The starting design was a 91-residue helical minibinder, modelled with two helices and a loop lying against a bacterial DUF1667 domain-containing protein. All structures and effects on binding described here were computed, and none was observed in an experiment.

Target sequence: MNRKLICIVCPKGCEISVEYNEATKEIIKMTGQACRRGEEYARAECISPTRMLTTTVRIKGGGLLPVRTDKPVPRGLMFECMKAINRAEAPRDAKVGDVIIPNILGTGSDIIATANA

Starting binder sequence: DHEKKRVAVAVARIFAEIARKTGKSGKEIARIALRLARKELGPEYARLIRLLERAVENNLDNALDEVAQLVIEDDDEENAYYFFLNILENQ

In silico complex, binder last:
């Protein structure tokens, strides 16, 4: 429920202290932020952390195709995303940029190829 | 599969340590990490290391570069773990 962060959005490097309820996603108290961008950064890291995901998917007929998300996905869904990708299959003629899985798990992020099959 | 997880943990840890220390490509980092992981884990895990060595050489350059950057920029060793585990589970 309490976390200290170093803000990375500008060179000041503000130390932001956050008290929050992880279960309800409520910010109880925040101190140390110097600007709105720092406040928004700290809120996102505490309540809704997101990460890019880079992995592989099977190619029909054999082999692995490198893929990644086109946008960060909720960190709490990372394992479920990996399971969905593990069950998917890319076509033999996949090209870089192709969407292999659209809107993975309803996150609004696509899984895209980062190389040709 | 406990053996695959053990290998993926070791490889990801070593991969992350090397990535933080060098500016090498993700592929070069993976080659070094696999060599070191083979020594650390011993011959019982050599088959699984060999599977990773083969996969790293096959069209994964962009992914390995991206995983290295996630380690360096976001301290995301967890993505490296899932990356190598996924390779072992889908071979």
């Amino acid at each position: 429920m309490n976390r200290k962060l170093i803000c990375i959005v500008c060179p000041k490097g503000c130390e932001i202290s956050v008290e929050y309820n992880e279960a309800t996603k409520e910010i109880i108290k925040m101190t140390g932020q110097a600007c709105r961008r720092g406040e928004e950064y700290a809120r996102a890291e505490c309540i809704s952390p997101t990460r890019m995901l880079t992995t592989t998917v099977r190619i029909k007929g054999g082999g692995l195709l490198p893929v990644r998300t086109d946008k960060p996905v909720p960190r709490g869904l990372m394992f479920e995303c990996m399971k969905a990708i593990n069950r998917a299959e890319a076509p033999r003629d996949a090209k870089v940029g192709d969407v292999i899985i659209p809107n993975i798990l309803g996150t609004g992020s696509d899984i895209i190829a980062t190389a040709n099959a | 599969d406990h053996e695959k997880k053990r290998v993926a943990v070791a490889v990801a840890r070593i991969f992350a340590e090397i990535a933080r220390k060098t500016g090498k490509s993700g592929k070069e980092i993976a080659r070094i990490a696999l060599r070191l992981a083979r020594k650390e884990l011993g011959p019982e895990y050599a088959r699984l290391i060999r599977l990773l060595e083969r996969a790293v050489e096959n069209n994964l350059d962009n992914a390995l570069d991206e995983v290295a950057q996630l380690v360096i920029e976001d301290d995301d060793e967890e993505n490296a773990y899932y990356f190598f585990l996924n390779i072992l589970e889908n071979q």

The binder's fourth and fifth helices met a target strand running through T54, T55 and T56. Helix 4 also rested on target P66, while helix 5 reached target L64 and a target helix bearing R75, F79 and M82. Each round applied one or two swaps to the parent, meaning the best design up to that point, and was judged against it.

## Round 1: L70V

Binder L70, in helix 4, only grazed target M52 and T54. Swapping it for valine was predicted to weaken binding, and the parent stayed. The variant had no reliable pose, so its contacts were unknown. Valine's shorter reach or its poorer fit to a helix may have been responsible.

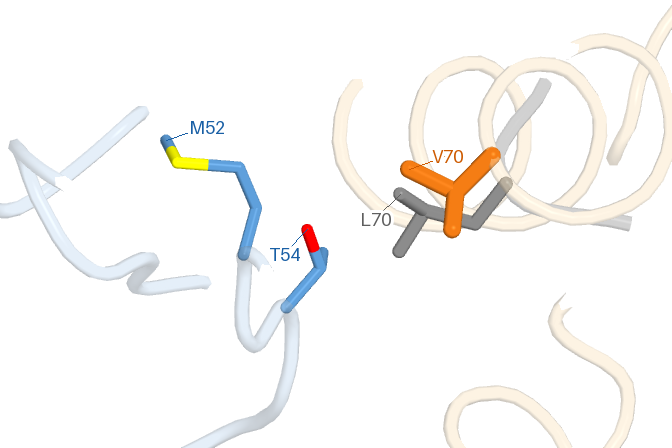
The L70V swap beside target M52 and T54, with the old side chain gray, the new one orange and target residues blue. The close-ups each come from a single predicted structure, whose polar contacts are dashed; the text goes by what most predictions agree on, which may be fewer bonds.

## Round 2: A63V

Valine replaced binder A63, whose methyl group lay against target P66 from helix 4. Predicted affinity decreased, and the swap was dropped. The complex could not be modelled with confidence, but a branched side chain plausibly needed more room than the proline ring left.

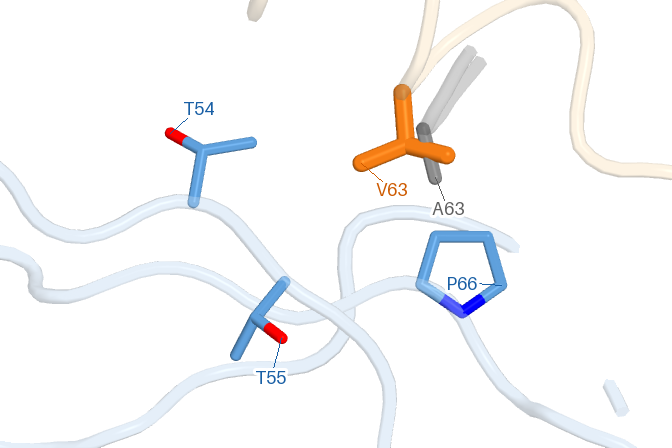
A63V with target T54, T55 and P66.

## Round 3: A63P and E66Y

Two helix 4 residues changed: A63, on target P66, became proline, and E66, on target T54, became tyrosine. The pair was computed to be strongly unfavorable and was discarded. No dependable pose emerged. Proline lacks a backbone amide hydrogen and may have distorted the helix, while tyrosine added bulk, but their effects could not be separated.

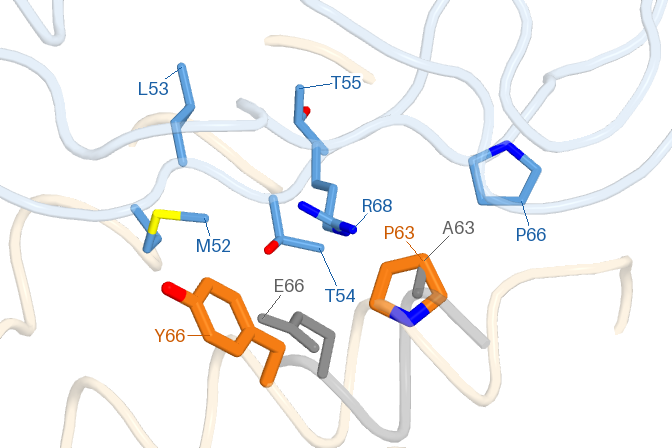
A63P and E66Y amid target residues including T54, P66 and R68.

## Round 4: N79L and F83A

In helix 5, binder N79 touched target L53 and hydrogen-bonded to the backbone of target T54, while binder F83 covered target T55 and T56. Changing them to leucine and alanine was predicted to be highly deleterious, so both originals remained. The binder's placement became uncertain. Leucine's side chain cannot hydrogen-bond and alanine cannot fill the space of a ring, so either swap could have loosened the hold on the strand.

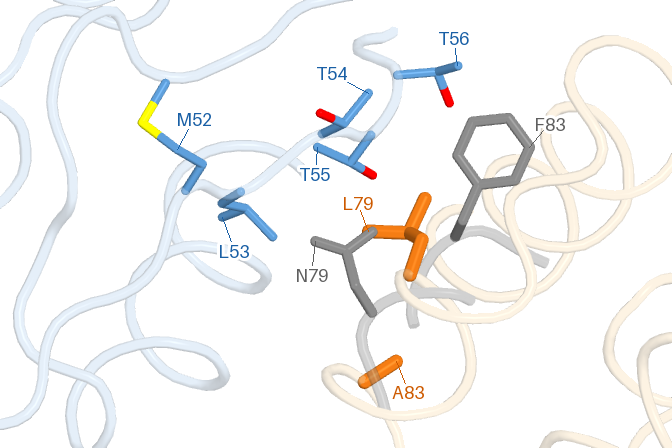
N79L and F83A along target M52 through T56.

## Round 5: E66D and I87K

Binder E66, against target T54, was shortened to aspartate, and binder I87, which met target L64 from helix 5, became lysine. Predicted affinity decreased sharply, and the parent was retained. Without a trustworthy pose, lost reach at position 66 and a charge beside a nonpolar leucine were both possible causes.

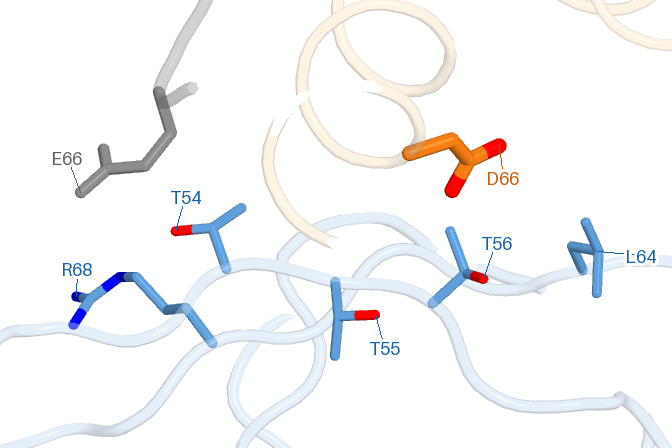
E66D, with the variant laid onto the parent's pose, near target T54, T55, T56, L64 and R68.

## Round 6: L70T and Y82T

Threonine replaced both binder L70, in light contact with target M52 and T54, and binder Y82, a helix 5 residue leaning on target F79 and M82. The predicted effect was negative, and neither swap was kept. The new contacts could not be determined. Short, polar threonine may have served poorly where longer side chains had reached nonpolar surface.

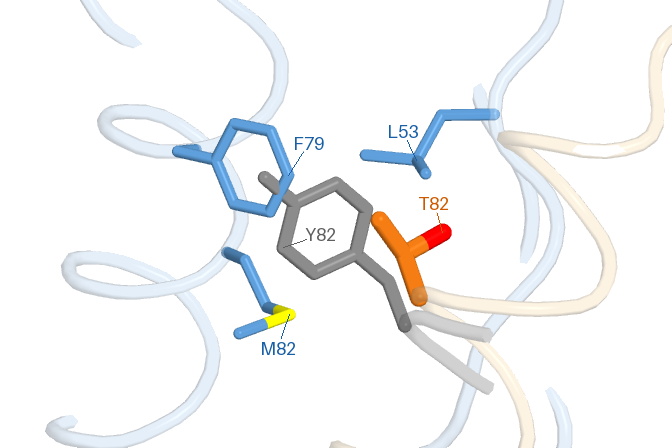
Y82T with target L53, F79 and M82.

## Round 7: F83H and I87V

Binder F83, over target T55 and T56, became histidine, and binder I87, next to target L64, became valine. Together they were predicted to weaken binding greatly and were set aside. No convincing pose was found. Both swaps reduced the nonpolar surface of helix 5, a plausible cost that could not be assigned to either alone.

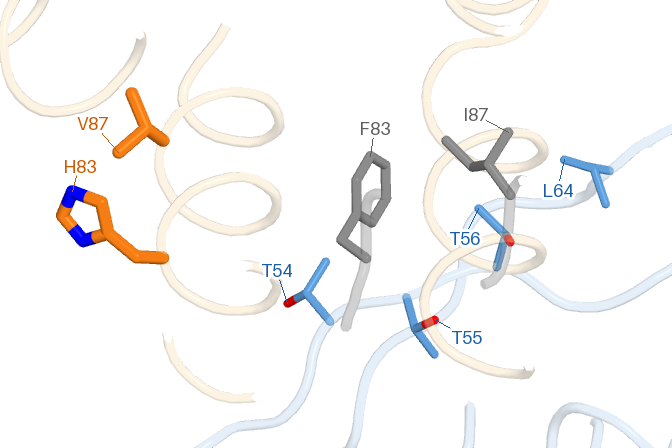
F83H and I87V, with the variant laid onto the parent's pose, beside target T54, T55, T56 and L64.

## Round 8: A63W

Tryptophan took the place of binder A63 against target P66. This was computed to be very unfavorable, and alanine stayed. The pose was again unresolved, but a loss with valine and a larger one with tryptophan suggested that helix 4 passed too close to the target here to accept bulk.

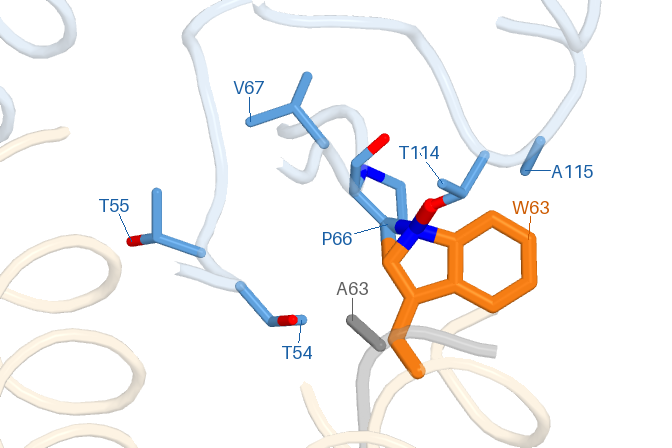
A63W among target residues including P66, V67, T114 and A115.

## Round 9: E66K and L70K

Lysines replaced binder E66, which rested on target T54, and binder L70, which brushed target M52 and T54. The predicted effect was strongly negative, leaving the parent in place. The variant could not be placed reliably. Added positive charge near target R68 might have been repulsive, though this round could not show whether one lysine or both mattered.

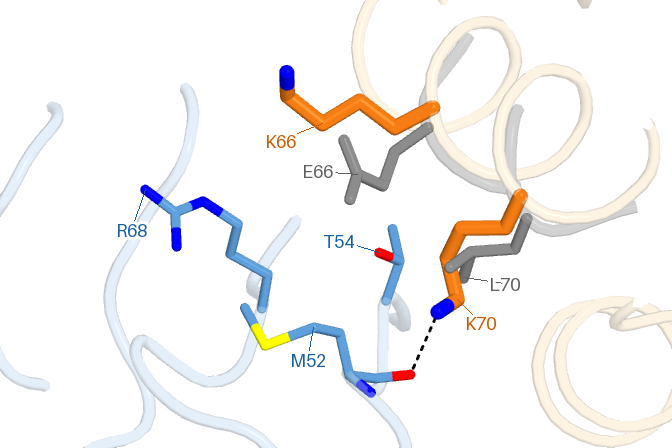
E66K and L70K with target M52, T54 and R68.

## Round 10: E89D

Binder E89, near the end of helix 5, made only glancing contact with target N86. Shortening it to aspartate was predicted to be deleterious, and the swap was rejected. There was no firm pose, and so marginal a contact did not explain the result. Aspartate's lower helix propensity was one possibility.

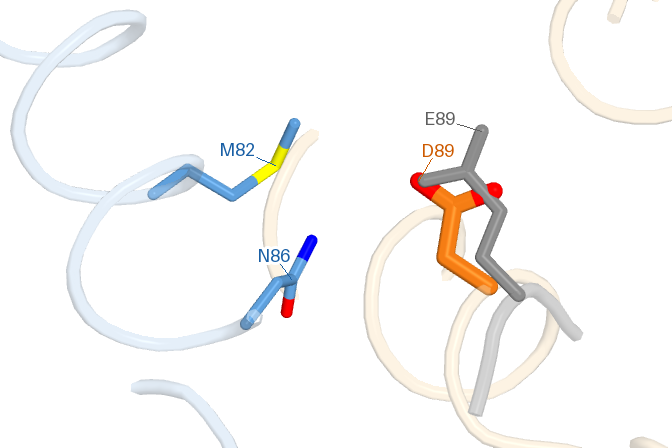
E89D near target M82 and N86.

## Round 11: Y82M and N90M

Two helix 5 residues became methionine. Binder Y82 had lain on target F79 and M82, and binder N90 had touched target R58 and hydrogen-bonded to target N86. Predicted affinity increased, and this variant became the parent.

Binder M82 kept the tyrosine's partners and added target M78. Binder M90 gave up the hydrogen bond but spread across target T56, V57, R58, L64 and N86. Flexible, nonpolar side chains probably followed these surfaces more closely, although this round alone could not divide the credit.

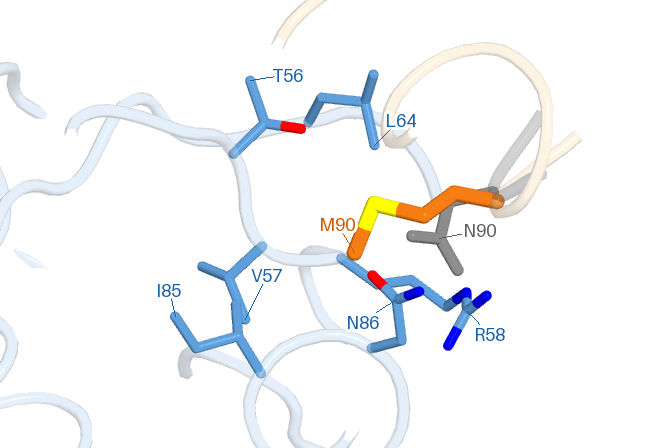
N90M with target T56, V57, R58, L64, I85 and N86.

## Round 12: A55Q

Binder A55, in helix 3, scarcely reached target L64 and was changed to glutamine. The swap was predicted to be neutral and was not carried forward. Glutamine did settle against target L64, but the added contact may have been offset by the cost of restraining a flexible, polar side chain.

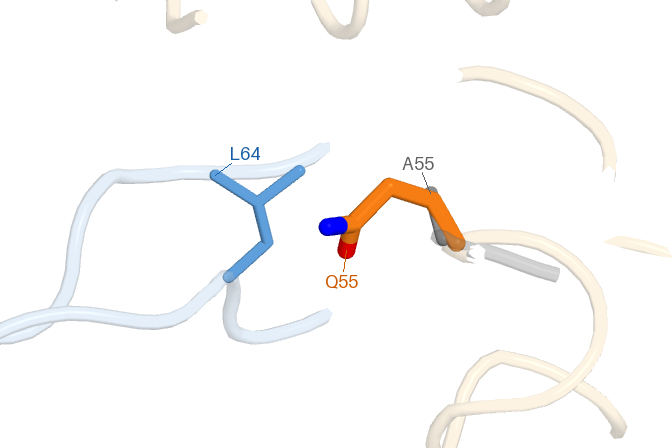
A55Q beside target L64.

## Round 13: L60I and D75G

Both swaps fell in binder loops. L60, which sat on target T56 and P66, became isoleucine, and D75, which had no consistent target partner, became glycine. The pair was computed to be favorable, and both passed into the new parent.

Binder I60 touched target L64 as well as T56 and P66. Nearby, binder N58 gained contact with target L64 and a hydrogen bond to its backbone. In exchange, binder N59 lost its bond to the backbone of target N116, and binder M90 left target T56. Isoleucine may have resettled its loop toward the target strand, but an indirect contribution from the glycine could not be excluded.

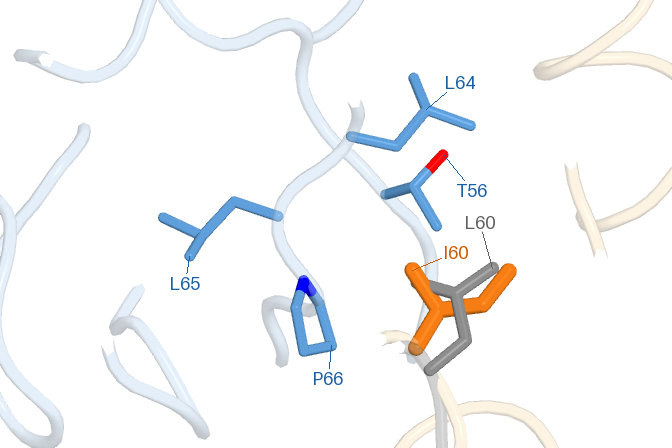
L60I with target T56, L64, L65 and P66.

## Round 14: M82Y

Binder M82, nestled against target M78, F79 and M82, was returned to tyrosine. The reversal was predicted to weaken binding, so methionine stayed. Tyrosine touched the same three residues, while binder N79 gained contact with target L53 and binder I87 lost target L64. This single swap showed that methionine was preferred in this parent. The contacts did not clearly say why, though a rigid ring may have adapted less well to the patch.

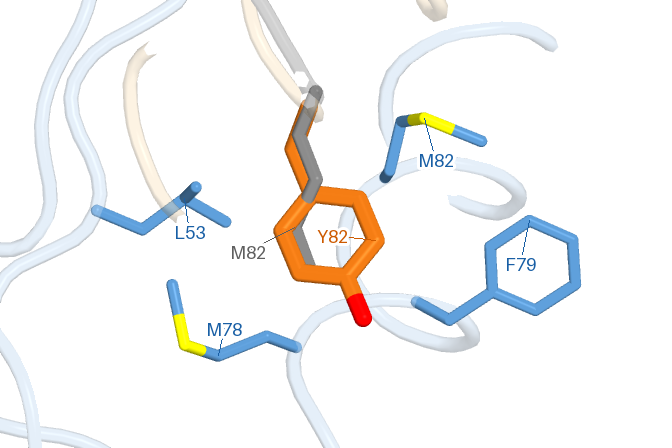
Binder M82Y with target L53, M78, F79 and M82.

## Round 15: L70K

Binder L70, still only skimming target M52 and T54, became lysine. The swap was predicted to be beneficial and joined the parent. Binder K70 hydrogen-bonded to the backbone of target M52, although binder I87 lost contact with target L64.

Lysine's long chain and terminal amine probably reached a backbone carbonyl that leucine and valine could not bond to and threonine was too short for. The result cast suspicion on E66K in round 9, or on the two lysines together, though the parent had changed since then.

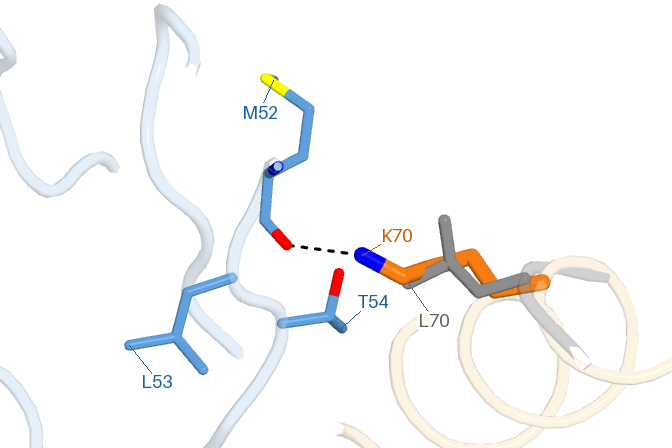
L70K with target M52, L53 and T54.

## Round 16: I60L and M90N

Two binder positions reverted to their starting residues: I60, now on target T56 and L64, and M90, on target V57, R58 and L64. Predicted affinity decreased, and the parent was kept.

Binder L60 lay on target T56 and P66, while binder N90 hydrogen-bonded to target R58 and N86 and touched target R58 and L64. Bonds from binder N59 to target N116 and from binder N86 to target T56 returned, as did contact between binder I87 and target L64. However, binder N58 lost both its interactions with target L64, and binder A63 left target P66. The regained hydrogen bonds apparently did not make up for the altered fit around those target residues, and neither reversal could be blamed alone.

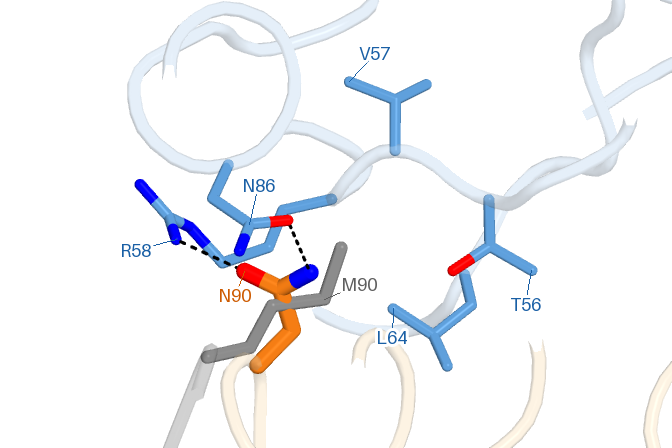
M90N with target T56, V57, R58, L64 and N86.

## The resulting design

The best design overall came from round 15. It carried L60I, L70K, D75G, Y82M and N90M, had a confidently modelled interface, and was computed to be far more favorable than the start.

Final binder sequence: DHEKKRVAVAVARIFAEIARKTGKSGKEIARIALRLARKELGPEYARLIRLLERAVENNIDNALDEVAQKVIEDGDEENAYMFFLNILEMQ

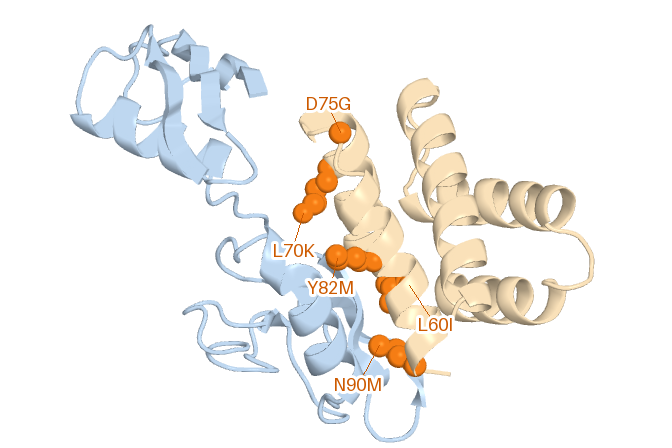
The whole final complex, with the target pale blue, the binder pale orange and side chains that differ from the start as orange spheres.

The predictions favored a binder that covered the target's T54 to T56 strand with both packing and hydrogen bonds. Nonpolar binder V67 and F83 supplied packing, and polar binder E66, N79 and N86 supplied the bonds. Farther out, binder E78 formed a salt bridge with target R75, and binder N58 and N62 bonded to the backbone of target L64 and T114, respectively. These roles came from the models, since none of those positions was changed alone.

Around that core, the predictions favored a small alanine at binder position 63, a long hydrogen-bond donor at 70 and a flexible nonpolar side chain at 82. Isoleucine at 60 and methionine at 90, both against target L64, were favored as members of paired swaps. The changes to avoid, by the same predictions, were bulk at binder position 63, valine at 70 and aspartate at 89, along with the tested pairs that replaced binder E66, N79, F83 or I87.